User: The target is ClpS, the ATP-dependent Clp protease adapter from Arachnia. The site mixes greasy side chains with charged and polar groups, so a binder must cover the former without stranding the latter away from water. How does this nanobody approach that problem?

Target sequence: MCPRPVPPPPRAAEEQPDSQVAVLESPLETPAEAWVTIVWDDPVNLMDYVTHVFCEYFGYPKPKSEELMLKVHTEGRAVVSAGNREAMERDVLAMQNYTLWATMEQQ

Starting nanobody: QVQLQESGGGLVQAGGSLRLSCTTSGFTRPIGRMSWFRQAPGEEREFVGAIIWSTGSTYYADSVKGRFTISRDNAKNTFYLQMNSLKTEDTAVYYCAARAAQGPEELGSRPTNYWGQGTQVTVSS

Here is the predicted structure of the unmutated complex.
């Protein structure tokens, strides 16, 4: 069901810099710009839909999407992405467009 | 005042069909999601299916896929659950639920969920 993301061609430093390390791996000027997007549980508890959203929007593999969904369900919330403020604003808006309850906060 | 009212429940023989309606009123913002849930006696409430207003995408529980269809009539503010090939295990109280759409001005706000009172569906063998 969830598409597996296609990794970029391998290189010596093969990690994509746009993931969880994007802001924090910019050593010069990232002191207070670490932000996260948080998805919150809701009373309707649409577990399969939440998993689908994480796969479709973030491109996460199904096991990761299910892990995050289970955190939302069992712990009431989960951090689903991290990055600079503008990136997290886009992620929160996207979650809202999928009708999920999402917030962002600075780390 | 937001209100959801289910109707169309009743007694039907196995293999039969039934269409539930959910009429909405009082929304000050567009609907973002409409969902159906059901609850059998002594069991937890179970997701049946949903439609996401912005994309038109529908999602169904595995137990009802291929038998149940969600649709809507925008002119009547009415949301439907068409149930075909009914089985005795489909017997339950069916609830509709709505979530209002959120725009950019509500970034990070908690969405509001509304529930109807439920309608009984009984499938006899």
């Amino acid at each position: 069901m969830c598409p597996r993301p296609v990794p970029p061609p391998p290189r010596a430093a093969e990690e994509q810099p746009d993931s969880q390390v994007a802001v924090l791996e910019s050593p010069l000027e990232t002191p207070a710009e670490a932000w996260v997007t948080i998805v919150w549980d809701d009373p309707v508890n649409l577990m399969d839909y939440v998993t689908h959203v994480f796969c479709e929007y973030f491109g996460y593999p199904k096991p990761k999407s299910e892990e995050l969904m289970l955190k939302v369900h069992t712990e009431g919330r989960a951090v689903v992405s991290a990055g600079n403020r503008e990136a997290m604003e886009r992620d929160v808006l996207a979650m809202q467009n999928y009708t999920l309850w999402a917030t962002m906060e600075q780390q | 005042q937001v209100q959801l009212q289910e109707s169309g429940g009743g007694l039907v023989q196995a293999g039969g069909s039934l269409r539930l309606s959910c009429t909405t009123s009082g929304f000050t913002r567009p609907i973002g999601r409409m969902s159906w849930f059901r609850q059998a006696p002594g069991e937890e409430r179970e997701f049946v299916g949903a439609i996401i207003w912005s994309t038109g995408s529908t999602y169904y529980a595995d137990s009802v896929k291929g038998r149940f269809t969600i649709s809507r009539d925008n002119a009547k503010n009415t949301f439907y659950l068409q149930m075909n090939s009914l089985k005795t295990e489909d017997t339950a109280v069916y609830y509709c639920a709505a979530r209002a759409a959120q725009g950019p001005e509500e970034l990070g706000s908690r969405p509001t969920n509304y529930w109807g009172q439920g309608t009984q569906v009984t499938v006899s063998s």

Reply: It uses all three CDR loops, chiefly CDR3, along with framework aromatics. All structures and binding effects described here are computed predictions, not laboratory measurements. Residues are numbered sequentially along each chain, not by an antibody scheme. Every mutation is in the binder, and each mutant is compared with the incumbent, the best design so far.

User: What does S109R+N113L do?

Reply: In CDR3, Ser109 grazes target Gln96 and Trp101, while Asn113 rests on target Val44. The mutant ranks worse and is set aside. It has no reliable pose, so contacts cannot explain why.

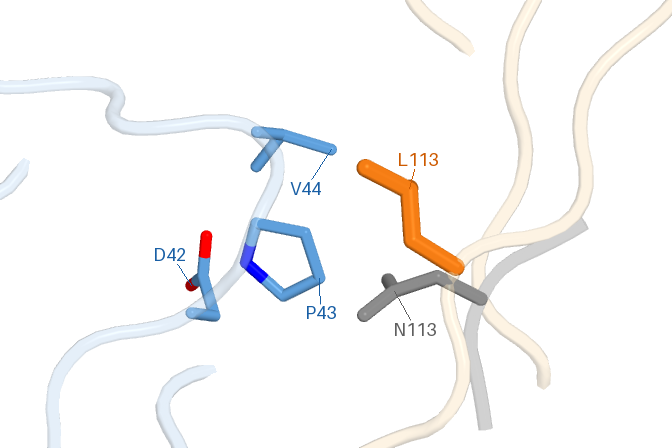
N113L near target Asp42, Pro43 and Val44, with the mutant laid onto the incumbent's pose, the old side chain gray, the new one orange and target residues blue. In every panel, a dashed line is a polar contact in that particular model; the description keeps to bonds found in a majority of the models.

User: And R33L+P111W?

Reply: Arg33 in CDR1 lies against target Thr99, and Pro111 in CDR3 against target Trp101. Computed binding goes down sharply, and no dependable placement emerges. Leucine lacks arginine's reach and polar tip, and tryptophan may not fit where a compact proline sits; either could be responsible.

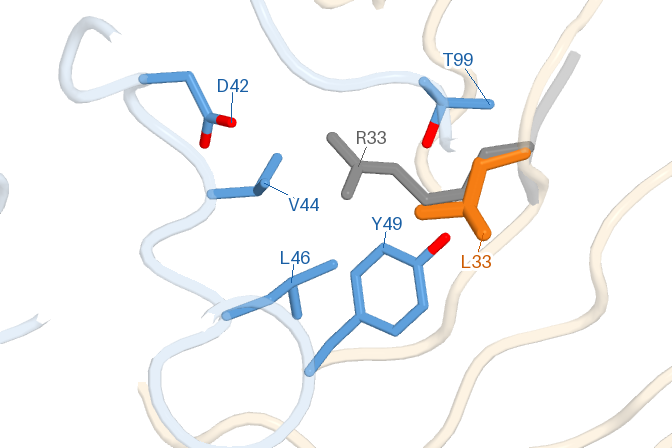
R33L, laid onto the incumbent's pose, near target Val44, Leu46 and Thr99.

User: What about R99K+A101R+L107F+S109Q?

Reply: All lie in CDR3. Arg99 forms a salt bridge with target Asp42, leans on target Thr99 and hydrogen-bonds to its backbone. Ala101 has no lasting contact, Leu107 covers target Val92 and Leu93, and Ser109 skims target Gln96 and Trp101. Predicted binding is improved, making this the incumbent.

Binder Phe107 keeps leucine's partners and also reaches target Glu89 and Met104, while the backbone of binder Gly108 gains a hydrogen bond to target Trp101. Of the other new residues, Lys99 retains only the salt bridge, Arg101 brushes target Asn97, and Gln109 stays peripheral. The broader ring plausibly covers the hydrophobic patch better, though its effect is not isolated.

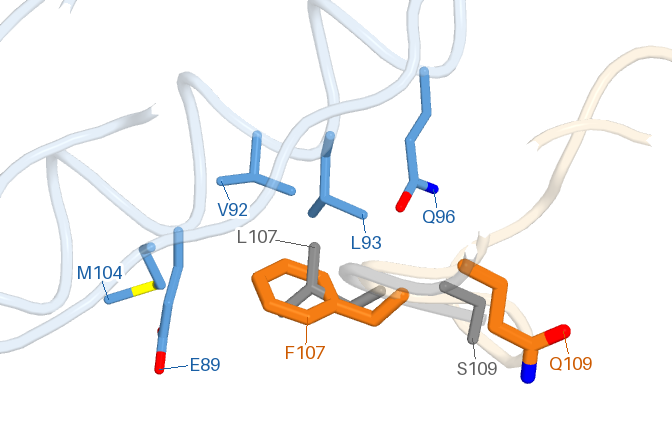
L107F+S109Q with target Glu89, Val92, Leu93, Gln96 and Met104.

User: How does K99R+E106D fare?

Reply: Binder Lys99 pairs with target Asp42, and Glu106 in CDR3 just reaches target Gln96. The mutant is favored by the calculation, and both mutations carry forward. Restored Arg99 keeps the salt bridge and regains the packing and backbone hydrogen bond at target Thr99, while binder Asp106 remains marginal. Arginine's branched guanidinium group probably serves both partners more easily than lysine's amine can.

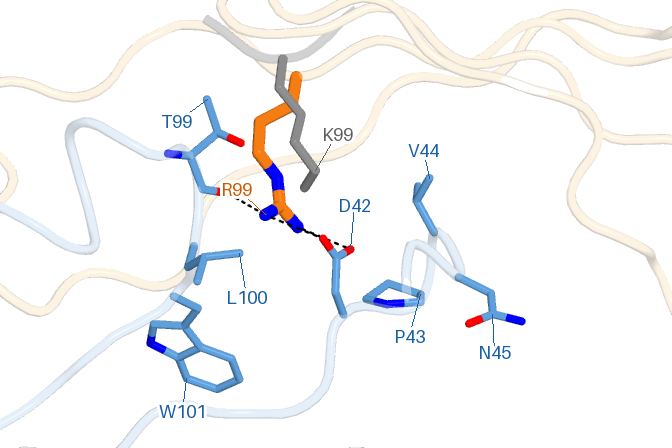
K99R with target Asp42, Val44, Thr99 and Trp101.

User: What happens with Y59V+P111F?

Reply: Tyr59 in CDR2 sits against target Tyr49, and binder Pro111 against target Trp101. This pair is predicted to be severely damaging, with no trustworthy pose. Valine may be too short to replace the ring, while phenylalanine adds bulk and removes proline's backbone constraint.

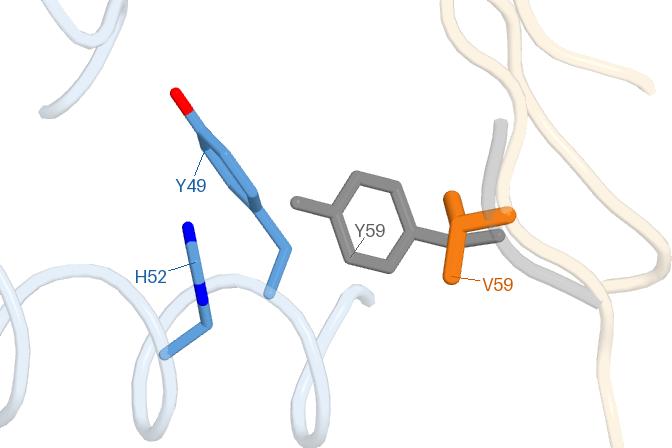
Y59V, laid onto the incumbent's pose, near target Tyr49 and His52.

User: And G103T+F107L?

Reply: The backbone of Gly103 in CDR3 hydrogen-bonds to target Gln96, and binder Phe107 spans target Glu89, Val92, Leu93 and Met104. The mutant ranks far worse and cannot be placed reliably. Leucine is compatible with the starting pose, so suspicion also falls on threonine, whose branched side chain could hinder a turn that glycine allows.

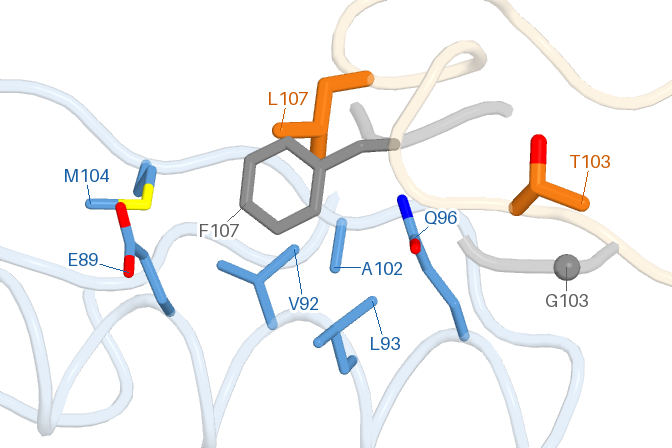
G103T+F107L with target Val92, Leu93, Gln96 and Met104.

User: What of F107Y+N113S?

Reply: Binder Phe107 covers the patch around target Val92, and binder Asn113 meets target Val44. Predicted binding is greatly reduced, and the pose is uncertain. Tyrosine's hydroxyl might be costly to bury, or serine might fall short of the valine.

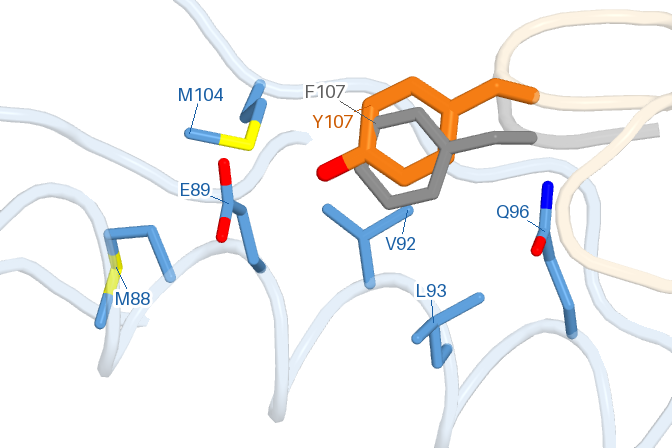
F107Y with target Met88, Glu89, Val92, Leu93 and Met104.

User: How about F107V+R110W?

Reply: Binder Phe107 occupies that same patch, while Arg110 in CDR3 lies against target Trp101. The calculation strongly disfavors the mutant and settles on no convincing pose. Valine probably leaves the patch underfilled, and replacing arginine removes a cation that can pair well with an aromatic face.

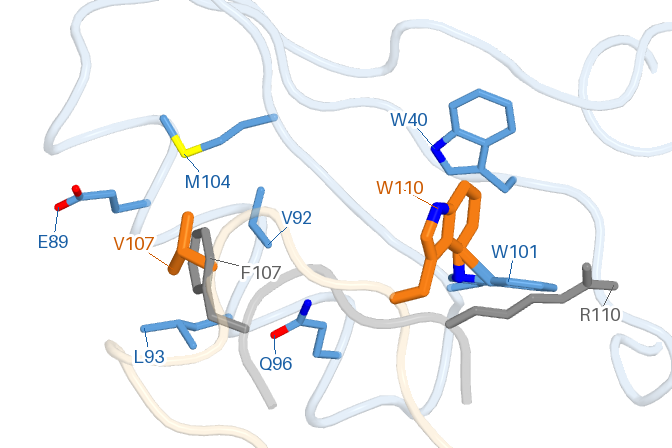
F107V+R110W with target Val92, Leu93, Trp101 and Met104.

User: What does R33Q+P104I+R110Y+P111Y give?

Reply: In the incumbent, Arg33 touches target Leu46 and hydrogen-bonds to both backbone and side chain of target Thr99. In CDR3, Pro104 rests on target Leu93, and Arg110 and Pro111 on target Trp101. Computed binding falls steeply, with no reliable geometry. Losing the prolines could reshape the loop, and glutamine may not reach arginine's partners, but the causes cannot be separated.

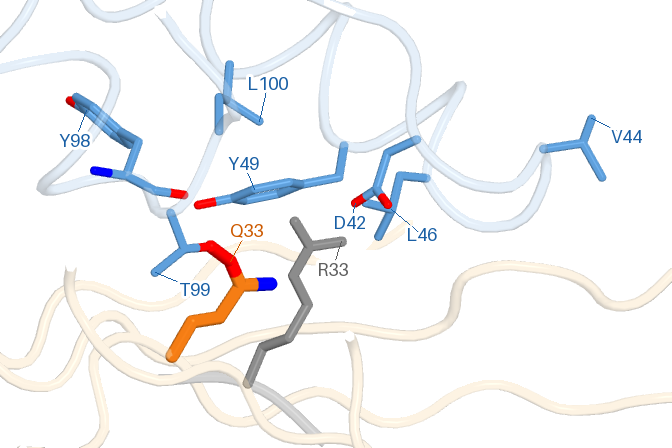
R33Q with target Val44, Leu46, Tyr49 and Thr99.

User: And W53L+N113D?

Reply: Trp53 in CDR2 has no persistent target contact, and binder Asn113 rests on target Val44. The pair is predicted to be advantageous and joins the incumbent. Leu53 likewise makes no steady contact, while Asp113 keeps the valine contact but sits near target Asp42, a like charge. These contacts do not explain the gain.

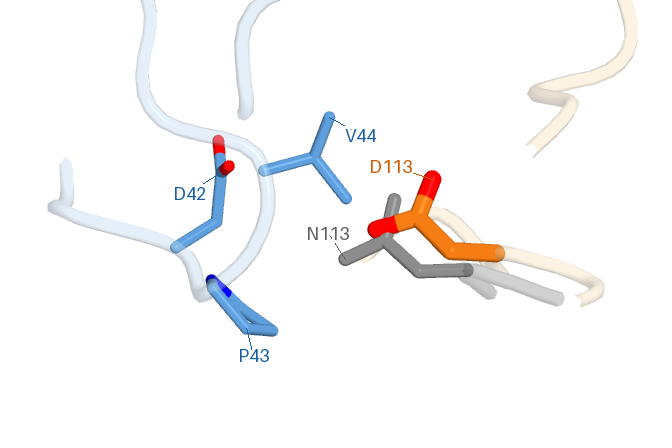
N113D with target Asp42, Pro43 and Val44.

User: What about D106L+D113G?

Reply: Binder Asp106 grazes target Gln96, and binder Asp113 lies on target Val44, near Asp42. The mutant ranks much worse. Leu106 remains marginal and Gly113 loses contact with the target. Binder Tyr59 gains packing and a hydrogen bond with target His52, and binder Gly108 a backbone hydrogen bond to target Trp101, evidently without compensating. A side chain at binder position 113 may matter, for packing or loop stiffness, more than relief from charge repulsion does.

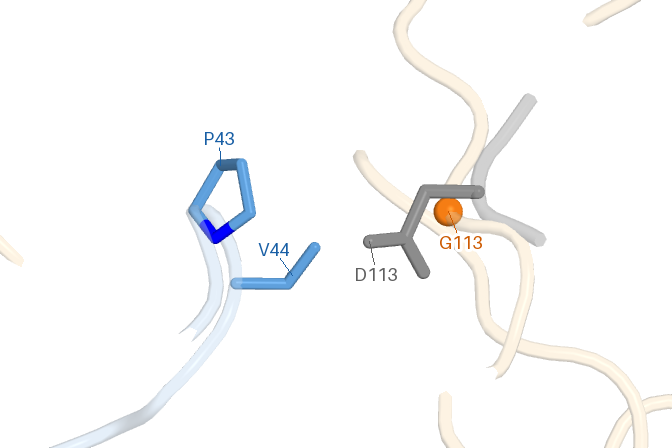
D113G with target Pro43 and Val44.

User: How does G32L+Q102R+F107L+G108Y do?

Reply: Gly32 in CDR1 skims target Thr99. In CDR3, Gln102 leans on target Gln96, the Gly108 backbone hydrogen-bonds to that same residue, and Phe107 covers its hydrophobic patch. Predicted binding is heavily reduced, leaving no credible pose. Large side chains in place of glycines may prevent close approach.

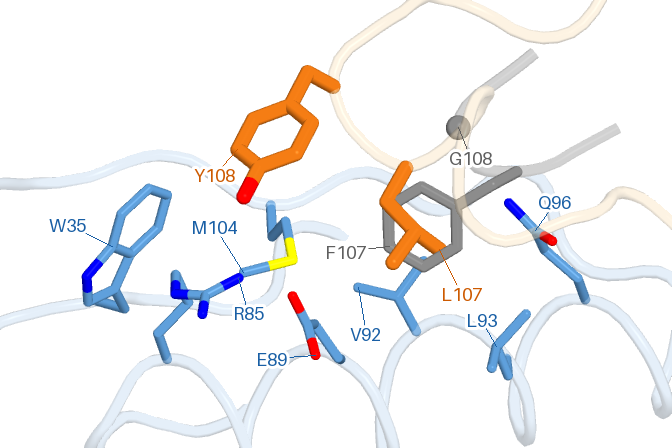
F107L+G108Y with target Glu89, Val92, Leu93, Gln96 and Met104.

User: And G32T+R110Y?

Reply: Binder Gly32 lightly contacts target Thr99, and binder Arg110 flanks target Trp101. The mutant is strongly disfavored by the calculation, and its placement is unresolved. Threonine may crowd CDR1, or tyrosine may be a poor substitute for the long, charged arginine.

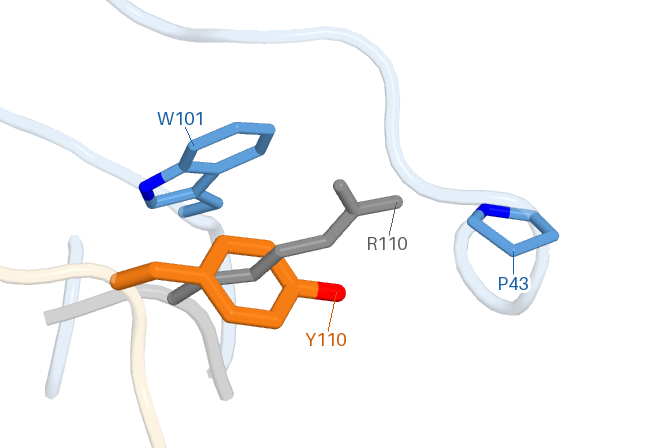
R110Y with target Pro43 and Trp101.

User: What comes of G103Q+G108D+R110Y+D113N?

Reply: Binder Gly103 and Gly108 both make backbone hydrogen bonds to target Gln96; binder Arg110 meets target Trp101, and binder Asp113 target Val44. Computed binding goes far down, without a dependable pose. Since earlier incumbents carry Asn113, the glycine and arginine replacements are the likelier causes.

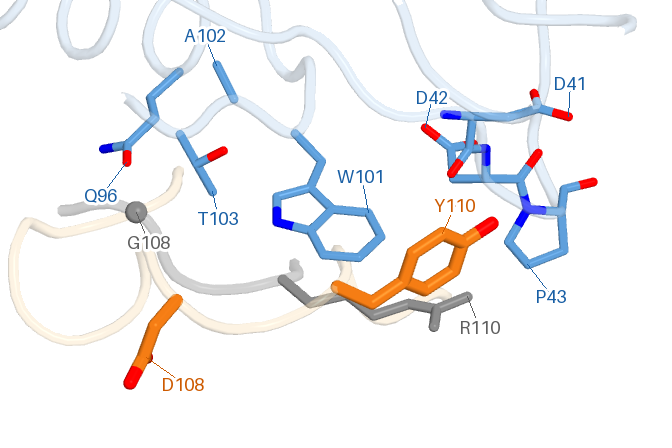
G108D+R110Y, laid onto the incumbent's pose, near target Pro43, Gln96, Trp101 and Thr103.

User: What about Q102L+F107L+G108V+Q109R?

Reply: Binder Gln102 and Gly108 engage target Gln96, binder Gln109 brushes it and target Trp101, and binder Phe107 covers the neighboring patch. The combination is predicted to be highly damaging, and no pose is secure. Valine could distort the backbone beside the target glutamine, compounding the loss of the ring.

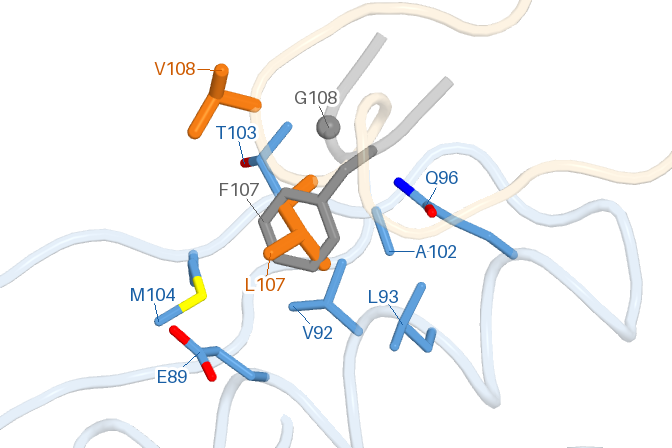
F107L+G108V with target Val92, Leu93, Gln96 and Met104.

User: And R33S+Q102T+F107V+R110W?

Reply: Binder Arg33 now hydrogen-bonds to target Thr99 and the Val44 backbone, and touches target Leu46. Binder Gln102, Phe107 and Arg110 meet target Gln96, the Val92 patch and Trp101, respectively. The mutant ranks far worse, and it docks differently. Its Ser33 and Val107 have no steady partners, Thr102 grazes target Gly59, Tyr60 and Pro61, and Trp110 lies on target Tyr60 and Val79 through Ala82. Probably too little of the original interface survives to hold the nanobody there.

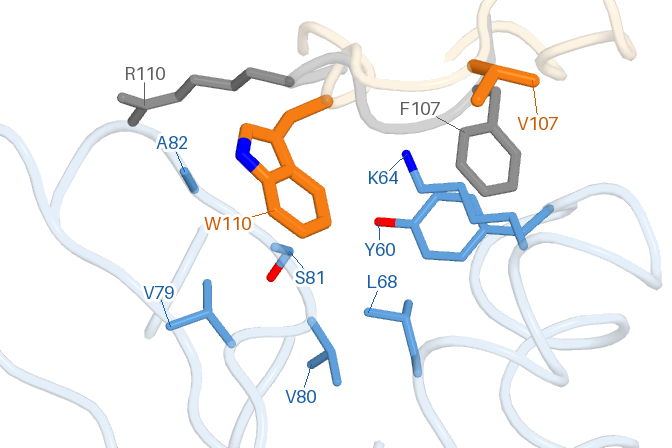
F107V+R110W, with the incumbent laid onto the mutant's pose, near target Tyr60 and Val79 through Ala82.

User: Which design ranks best overall?

Reply: The incumbent carrying W53L+A101R+E106D+L107F+S109Q+N113D. It ranks far better than the start, and its interface is predicted with confidence.

Its sequence: QVQLQESGGGLVQAGGSLRLSCTTSGFTRPIGRMSWFRQAPGEEREFVGAIILSTGSTYYADSVKGRFTISRDNAKNTFYLQMNSLKTEDTAVYYCAARARQGPEDFGQRPTDYWGQGTQVTVSS

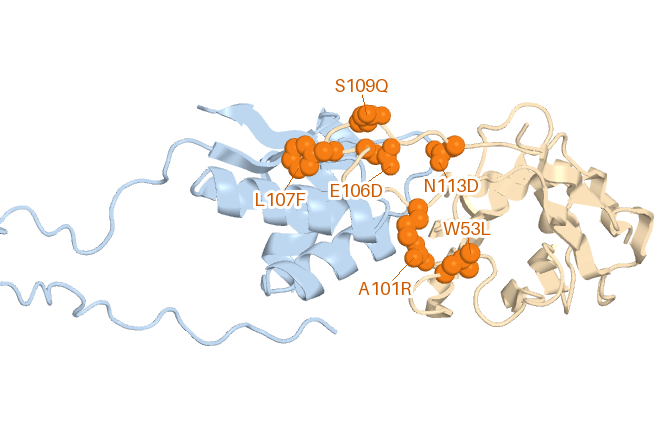
The whole final complex, with the target pale blue, the binder pale orange and side chains differing from the start as orange spheres.

User: What does this target want from a binder?

Reply: The predictions favor phenylalanine at binder position 107, spread over target Glu89, Val92, Leu93 and Met104. They favor arginine at 99, linking target Asp42 and Thr99, and at 33, hydrogen-bonding to the target's loops. Binder Gly103 and Gly108 offer their backbones to target Gln96, while binder Arg110 and Pro111 lie against target Trp101. Binder Asp113, Phe37 and Trp115 cover target Val44, binder Phe47 and Ala50 meet target Leu46, and binder Ile52 and Tyr59 meet target Tyr49.

The predictions disfavor mutants that put side chains on those glycines or aromatics at 110 or 111, shorten 33 or 59, shrink or hydroxylate 107, or strip 113 to glycine. Because mutations always come in groups here, each preference is an inference. Together they point to keeping the CDR3 glycines, prolines and contacting arginines, with a plain aromatic ring on the hydrophobic patch.